Side-chain swaps in a nanobody against a DUF3846 protein

The target was a bacterial DUF3846 domain-containing protein, with the sequence: MTTAIKITPAGEIDTIRIDELPDYQREIGGWVAELRLTNGHALLVDEEAGLKVTEPNLLASLYLTEHGRSALLFSTALIVGLHPRTGEWIDVAPDVDEQLRAIAAQI

The starting nanobody, numbered sequentially along its chain, was: EVQLVESGGGLVQPGGSLTLSCAASGFTFSDDFMAWYRQAPGKKRELVAYISNDGKPTYMKSVKGRFTISRDNAKNSVYLQMNSLRAEDTAVYYCAAFNGRGNPDYWGQGTLVTVSS

This is the structural model for those sequences.
């Protein structure tokens, strides 16, 4: 069980618990691509979101800009922690929710 | 092969206006979301505005009401009309293209806007 934060294009921020790869795929709505961040976390996104008629995820995009590279992301995204030695998806750090809400206030 | 070329930057007084242009080539412009980013000295690059492939704009709070993003798909161009400029708008402005696929994102070289107070 891994604790993740789900970010929707509507700007919803939800903490969820996820067990296995099919659960991640279900929440994202597609094949999972990993975007590694500079803060020991990763964004998980739909690999094919641009091929689908999907909405920009502004909040996820701004989080990526703050902790990685500037890009516009689409569809639902998840944030997970990264194990520093193995790169495994681990529990999201407790402060990520506050960081997301602070960024959301700038929209 | 892929190019985004910004122009229109310069020196302007507070309260003044500038129009930035970005000419795109080497990709299917009409399929991509286009964005303007800016980077002030000593700060991280930040999103300013983006516009969907069908022309729907979105603005960051700091520029809403003062800046207008637009695109002309026939000319493969995106524009940023900047009004009521402030000292804090001083930055290098970058044009960017995004399609949300595994394709590379594309960036321009930047154009400098200086608002002297």
């Amino acid at each position: 069980m891994t604790t993740a934060i789900k970010i929707t294009p509507a700007g919803e921020i939800d903490t969820i618990r996820i067990d296995e790869l099919p659960d991640y795929q279900r929440e994202i709505g597609g094949w999972v691509a990993e975007l590694r961040l500079t803060n020991g976390h990763a964004l998980l996104v739909d690999e094919e979101a641009g091929l689908k008629v999907t909405e920009p995820n502004l909040l996820a995009s701004l989080y990526l800009t703050e902790h990685g590279r500037s890009a516009l992301l689409f569809s639902t995204a998840l944030i997970v922690g990264l194990h520093p030695r193995t790169g495994e998806w681990i529990d999201v750090a407790p402060d990520v929710d506050e960081q997301l809400r602070a960024i959301a206030a700038q929209i | 092969e892929v190019q985004l070329v910004e122009s229109g930057g310069g020196l302007v007084q507070p309260g003044g206006s500038l129009t930035l242009s970005c000419a795109a080539s080497g990709f299917t412009f009409s399929d991509d979301f286009m964005a303007w980013y800016r980077q002030a000295p000593g700060k991280k690059r930040e999103l300013v505005a983006y516009i969907s492939n069908d022309g729907k704009p979105t603005y960051m709070k700091s520029v809403k009401g003062r800046f207008t993003i637009s695109r002309d798909n026939a000319k493969n161009s995106v524009y940023l009309q900047m009004n009521s400029l402030r000292a804090e708008d001083t930055a290098v402005y970058y044009c960017a293209a995004f399609n949300g696929r595994g394709n590379p994102d594309y960036w321009g070289q930047g154009t400098l806007v200086t608002v002297s107070s």

All structures and effects on binding described here were computed rather than measured, and may be mistaken.

The first trial changed the binder's phenylalanine 33 to aspartate. This CDR1 ring had rested against the target's Pro56, Leu72 and Phe74. As I read the prediction, the swap was a loss for binding relative to the parent sequence, meaning the best design so far. The variant could not be placed reliably on the target, perhaps because a charged carboxylate is costly to bury among nonpolar side chains.

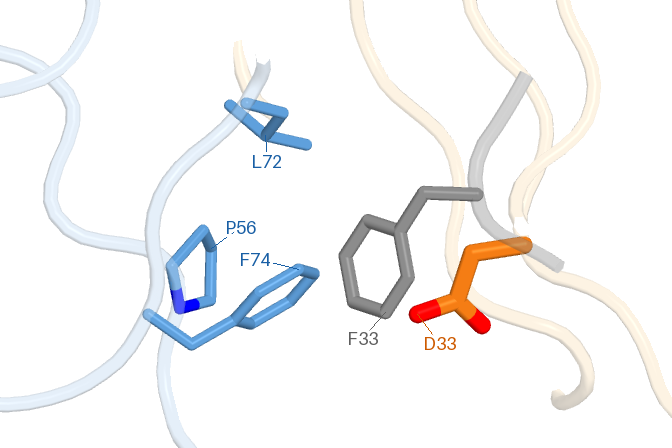
Phenylalanine 33 to aspartate, with the old side chain in gray, the new one in orange, and the target's Pro56, Leu72 and Phe74 in blue. Throughout, dashed lines are the polar contacts of just the one model drawn; the text goes by what most predictions agree on, which may be fewer bonds.

The second trial changed phenylalanine 98 to leucine in CDR3, where the ring had lain against the target's loop residues Ala71 and Leu72. The variant was predicted to bind less tightly than the parent sequence. No dependable model of the complex emerged. Since leucine is also hydrophobic, the size or flat face of the ring probably mattered.

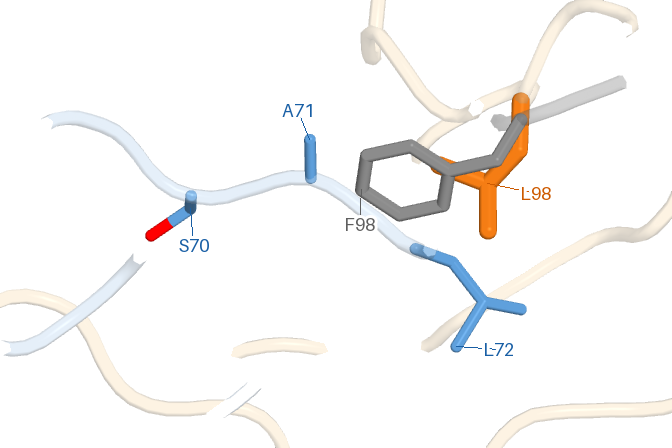
Phenylalanine 98 to leucine, beside the target's Ser70, Ala71 and Leu72.

The third trial combined two CDR3 swaps, phenylalanine 98 to tryptophan and glycine 100 to arginine. Phe98 had touched the target's Ala71 and Leu72, while Gly100 had shared a backbone hydrogen bond with its Gly50. The computed verdict on binding was essentially no change, and the parent sequence was retained. Trp98 kept the same partners, and Arg100 leaned on Gly50 without the hydrogen bond. Another aromatic ring thus seemed acceptable at 98, although the two swaps may have offset each other.

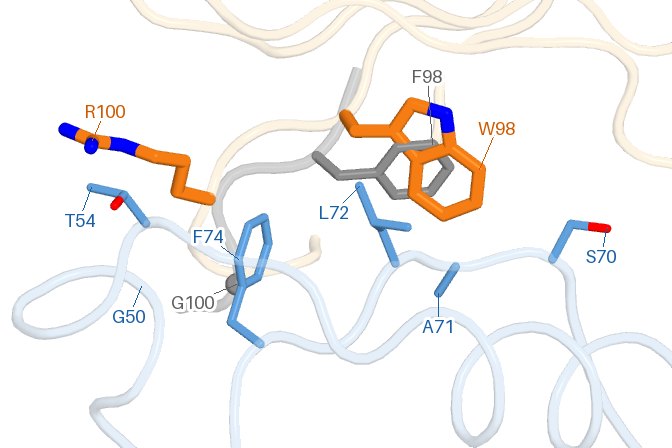
Phenylalanine 98 to tryptophan and glycine 100 to arginine, with the target's Gly50, Ala71 and Leu72.

The fourth trial paired phenylalanine 33 to glutamate with tyrosine 50 to valine in CDR2. Both rings had met the target's Pro56 and Leu72, with Phe33 also reaching Phe74 and Tyr50 reaching Leu58. In my reading, the pair was a predicted loss for binding. The bound position became uncertain. An acid and a short branched side chain would probably cover this nonpolar patch poorly, but their effects could not be separated.

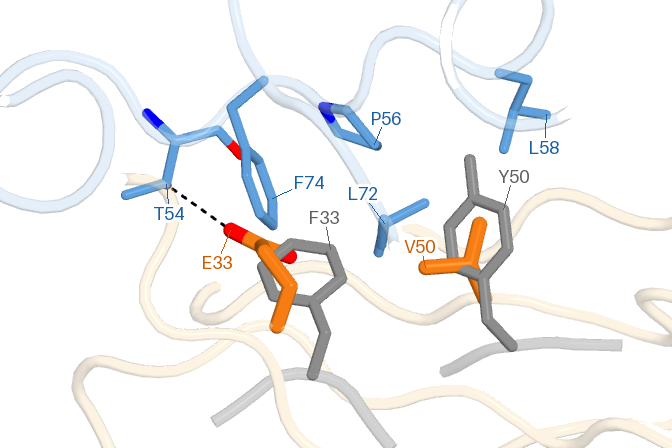
Phenylalanine 33 to glutamate and tyrosine 50 to valine, with the target's Pro56, Leu58, Leu72 and Phe74.

The fifth trial changed tyrosine 50 to arginine, replacing the ring that lay against the target's Pro56, Leu58 and Leu72. Taken alone, this swap was expected to weaken binding. The variant had no well-defined placement, plausibly because a flexible, charged side chain was a poor match for proline and leucine.

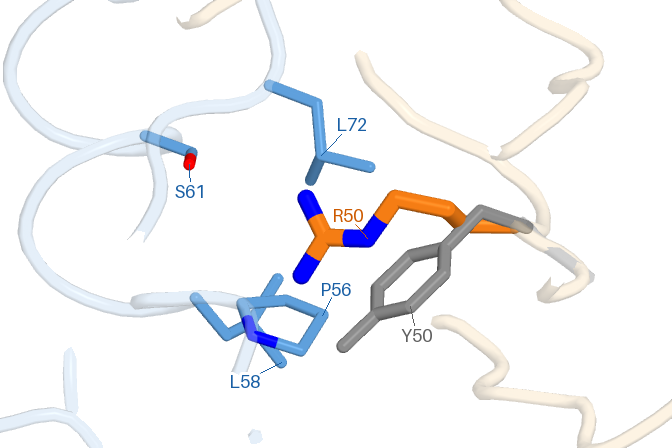
Tyrosine 50 to arginine, laid onto the earlier design's pose near the target's Pro56, Leu58 and Leu72.

The sixth trial changed phenylalanine 98 to glycine, removing the side chain that met the target's Ala71 and Leu72. The predicted result for binding was a loss. No trustworthy complex was obtained. Glycine presumably left a gap at the interface and may also have loosened CDR3.

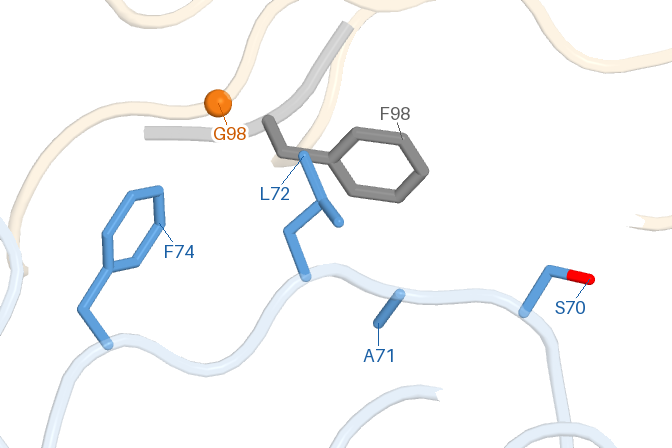
Phenylalanine 98 to glycine, with the target's Ala71, Leu72 and Phe74.

The seventh trial changed arginine 101 to leucine in CDR3. The arginine had only grazed the target's Glu47, Gly50 and Leu51. I took the prediction as a loss for binding, and the variant's position on the target was unresolved. Such light contacts did not explain the result, though a positive charge may have suited the target's acidic stretch from Asp46 to Glu48.

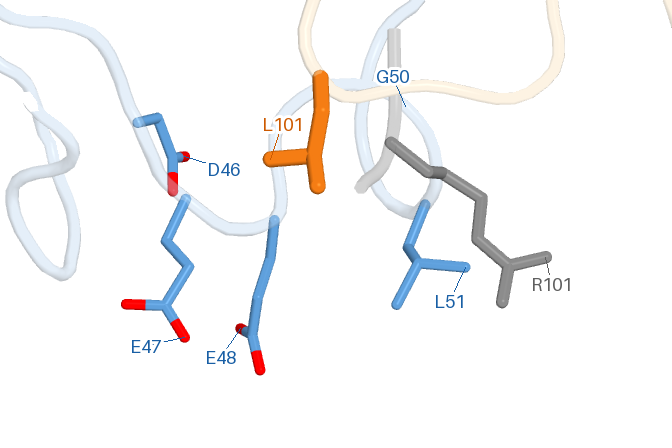
Arginine 101 to leucine, near the target's Asp46, Glu47, Glu48, Gly50 and Leu51.

The eighth trial changed glycine 102 to alanine and aspartate 105 to isoleucine, both in CDR3. Gly102 had lacked a consistent partner, whereas Asp105 had formed a salt bridge with the target's Arg69. This variant was modelled as binding less tightly than the parent sequence. It could not be positioned with confidence. Removal of the salt bridge was a plausible cause, but neither swap was tested alone.

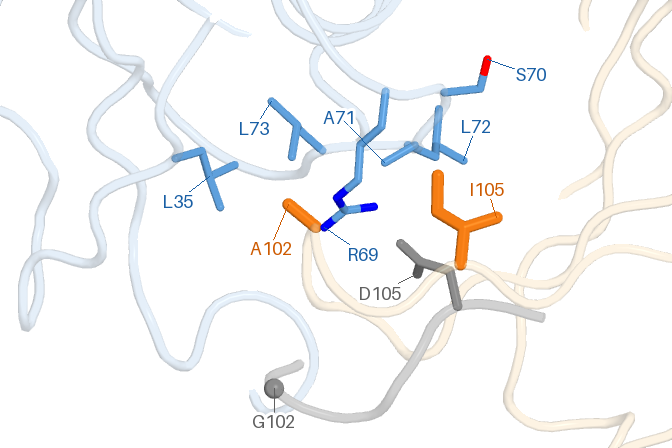
Glycine 102 to alanine and aspartate 105 to isoleucine, laid onto the earlier design's pose near the target's Leu35, Arg69 and Ser70.

The ninth trial changed proline 104 to leucine, at a CDR3 position with no persistent contact with the target. The computed verdict was a large gain for binding, and the variant became the parent sequence. Leu104 likewise found no lasting partner, but the interface shifted elsewhere. The binder's Tyr50 gained a hydrogen bond to the target's Glu55, and its Lys61 gained one to the backbone of the target's Ala105. Phe98 now reached the target's Phe74, while Phe33 parted from the target's Leu72. Proline restricts the backbone, so its removal may have let CDR3 relax and the binder seat better.

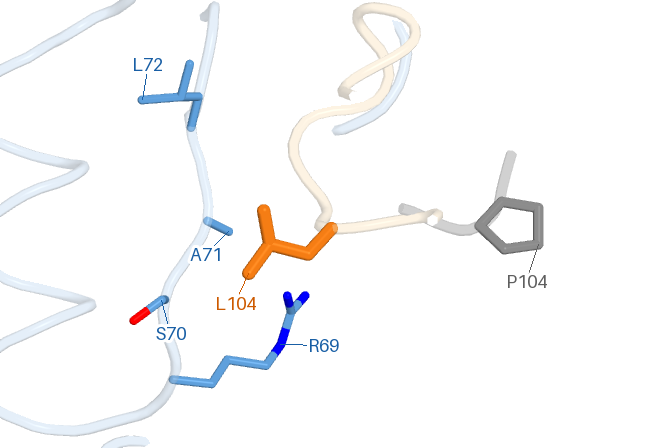
Proline 104 to leucine, with the old binder laid onto the new pose near the target's Arg69, Ser70, Ala71 and Leu72.

The tenth trial changed tyrosine 50 to phenylalanine. The tyrosine had been hydrogen bonded to the target's Glu55, with its ring against Pro56 and Leu72. To my eye, the prediction showed a loss for binding. Phe50 preserved the ring contacts but could not form the hydrogen bond, and the binder's Phe98 lost touch with the target's Phe74. The hydroxyl therefore appeared to contribute in its own right.

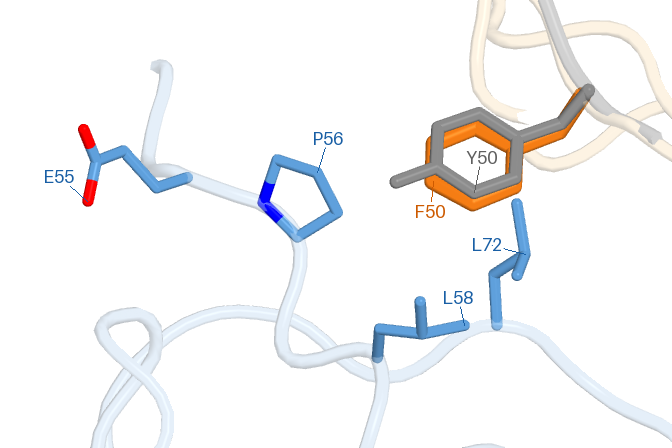
Tyrosine 50 to phenylalanine, with the target's Glu55, Pro56 and Leu72.

The eleventh trial changed phenylalanine 33 to isoleucine, where the ring had covered the target's Pro56 and Phe74. On its own, the swap was predicted to give looser binding than the parent sequence. Ile33 touched the same residues, so the contacts alone did not account for this. A flat ring may fit against proline and phenylalanine more closely than a branched chain can.

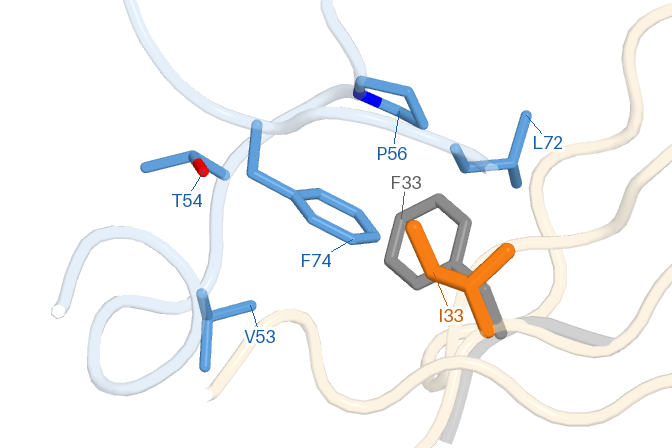
Phenylalanine 33 to isoleucine, beside the target's Pro56 and Phe74.

The twelfth trial changed leucine 104 to threonine, replacing a residue that had no regular partner on the target. The predicted effect on binding was about nil, and Leu104 was kept. Thr104 also made no sustained contact. That a small polar residue served about as well suggested that the earlier gain came from removing proline, with little owed to leucine itself.

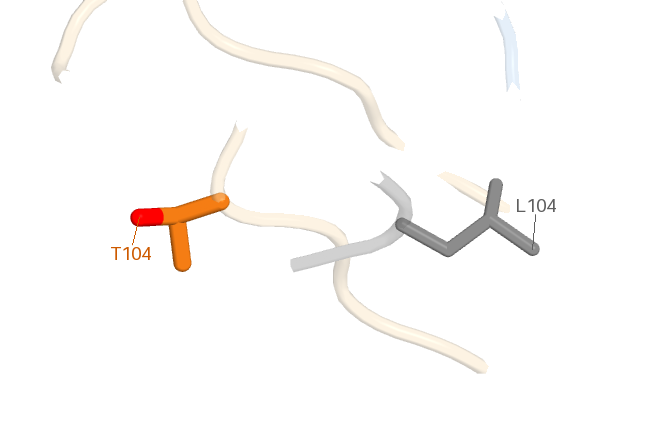
Leucine 104 to threonine, with the old binder laid onto the new pose and no target residue close enough to be drawn.

The thirteenth trial combined phenylalanine 98 to tryptophan with glycine 102 to tyrosine. Phe98 had sat against the target's Ala71, Leu72 and Phe74, and Gly102 had brushed its Glu47 and Arg69. As I saw it, the pair was a large predicted loss for binding. On the target, Trp98 kept Phe74 but exchanged its other partners for Ala49 and Gly50, while Tyr102 spread across Ala33, Leu35, Val45 and Glu47. The binder's Tyr50 lost its hydrogen bond to the target's Glu55. Tryptophan had been tolerated in another background, so the tyrosine, or the combined bulk, may have displaced the binder.

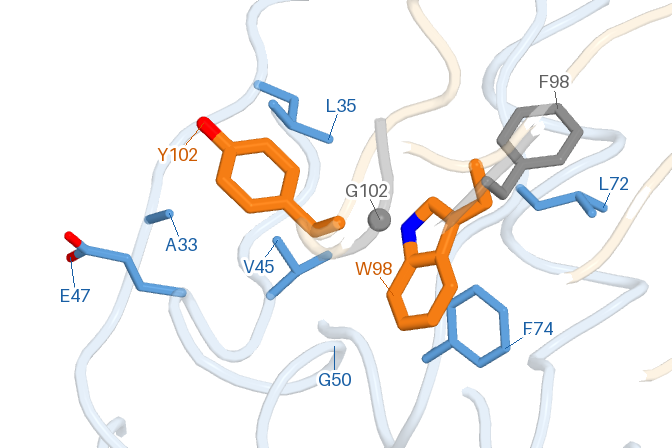
Phenylalanine 98 to tryptophan and glycine 102 to tyrosine, with the target's Ala33, Leu35, Val45, Glu47, Gly50 and Phe74.

The fourteenth trial changed threonine 58 to arginine in CDR2, where the threonine had just skimmed the target's Glu55. The variant was expected to bind about as tightly as the parent sequence and was not carried forward. Arg58 lay against the target's Leu58 but formed no salt bridge with Glu55, and the added contact was probably too peripheral to matter.

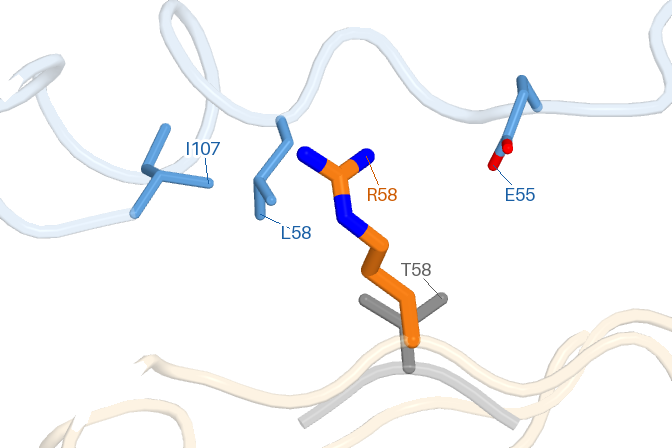
Threonine 58 to arginine, near the target's Glu55, Leu58 and Ile107.

The fifteenth trial joined asparagine 53 to proline in CDR2 with glycine 102 to isoleucine in CDR3. Asn53 had made no stable contact, and Gly102 had only lightly touched the target's Glu47 and Arg69. The computed verdict on binding was a gain, and both swaps entered the parent sequence. Pro53 found no steady partner, but Ile102 nestled against the target's strand residues Leu35 and Val45 and against Glu47, with which it shared a backbone hydrogen bond. Further backbone hydrogen bonds linked the binder's Arg45 to the target's Ser70 and the binder's Gly100 to the target's Ala49. Isoleucine may have filled a nonpolar patch that alanine was too small for and tyrosine crowded. Each came with a second swap, however, and Pro53 could have helped by stiffening CDR2.

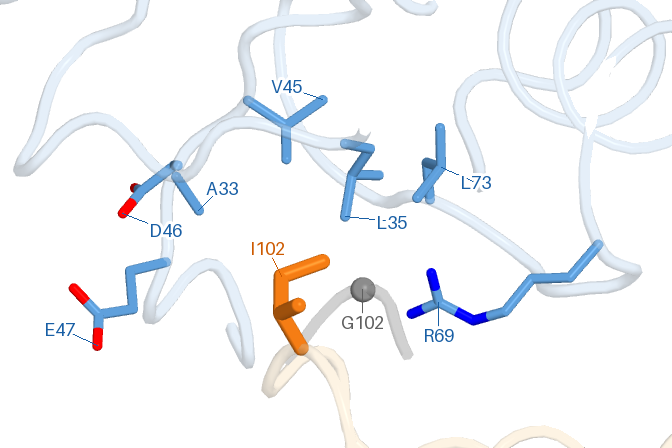
Glycine 102 to isoleucine, with the old binder laid onto the new pose near the target's Leu35, Val45 and Glu47.

The sixteenth trial combined tyrosine 50 to arginine with phenylalanine 98 to leucine. Tyr50 had bonded to the target's Glu55 and touched Pro56 and Leu72, while Phe98 had met the target's Ala71, Leu72 and Phe74. I read the prediction as a large loss for binding. No credible bound arrangement remained. Each swap had been unfavorable alone, and the changes adopted since apparently could not make up for losing both rings.

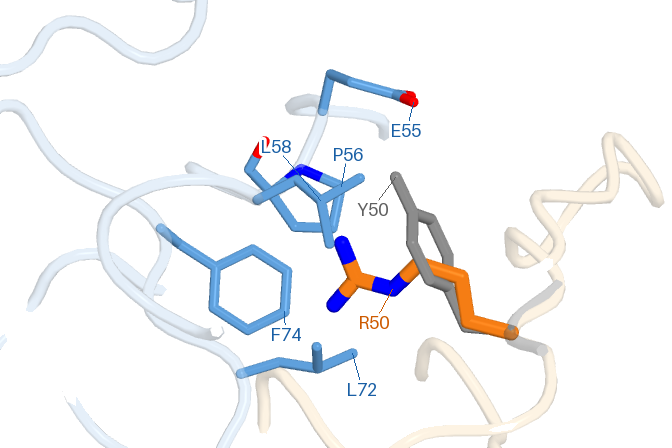
Tyrosine 50 to arginine, laid onto the earlier design's pose near the target's Glu55, Pro56 and Leu72.

The seventeenth trial changed phenylalanine 33 to glutamine, where the ring had rested on the target's Thr54, Pro56 and Phe74. Taken alone, the swap was predicted to bind far less tightly than the parent sequence. Gln33 still touched Pro56 and Phe74 and hydrogen bonded to the backbone of Thr54, but the binder's Arg101 lost a salt bridge with the target's Glu48. The new hydrogen bond seemed a poor exchange for aromatic packing, in keeping with the other swaps at this position.

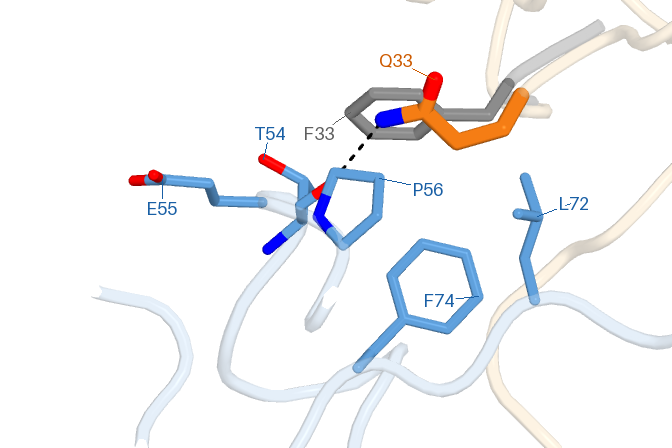
Phenylalanine 33 to glutamine, with the target's Thr54, Pro56 and Phe74.

The best design overall came from the fifteenth trial and carried asparagine 53 to proline, glycine 102 to isoleucine and proline 104 to leucine. It was predicted to bind far better than the starting nanobody, although its interface was modelled with only moderate confidence. Its sequence was: EVQLVESGGGLVQPGGSLTLSCAASGFTFSDDFMAWYRQAPGKKRELVAYISPDGKPTYMKSVKGRFTISRDNAKNSVYLQMNSLRAEDTAVYYCAAFNGRINLDYWGQGTLVTVSS

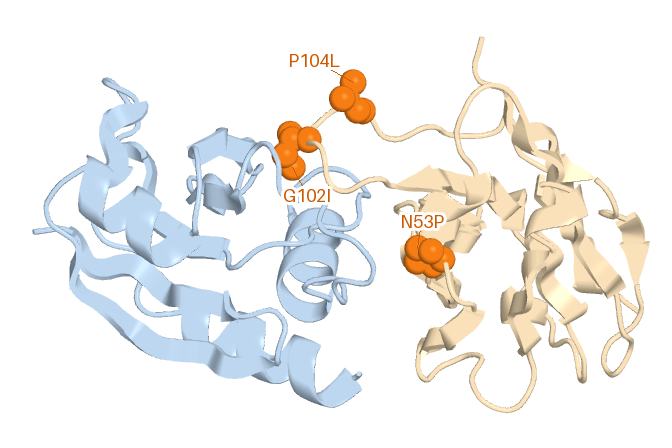
The whole final complex, with the target in pale blue, the binder in pale orange, and the side chains that differ from the start as orange spheres.

Taken together, the predictions favored a binder that covered the target's Pro56, Leu72 and Phe74 with aromatic rings: phenylalanine at 33 and 98, and tyrosine at 50, whose hydroxyl reached the target's Glu55. In CDR3 they favored arginine at 101 near the target's acidic loop, leucine or threonine in place of proline at 104, and, in company with Pro53, a medium-sized hydrophobic isoleucine at 102 against the target's Leu35 and Val45. The binder's framework residues Tyr37, Leu47, Met60 and Trp107 added packing around the target's Leu58, Leu62 and Ser70, but were never varied. The predictions disfavored charged, polar or aliphatic replacements for the three rings, loss of the Tyr50 hydroxyl, and bulkier rings at 98 and 102 together.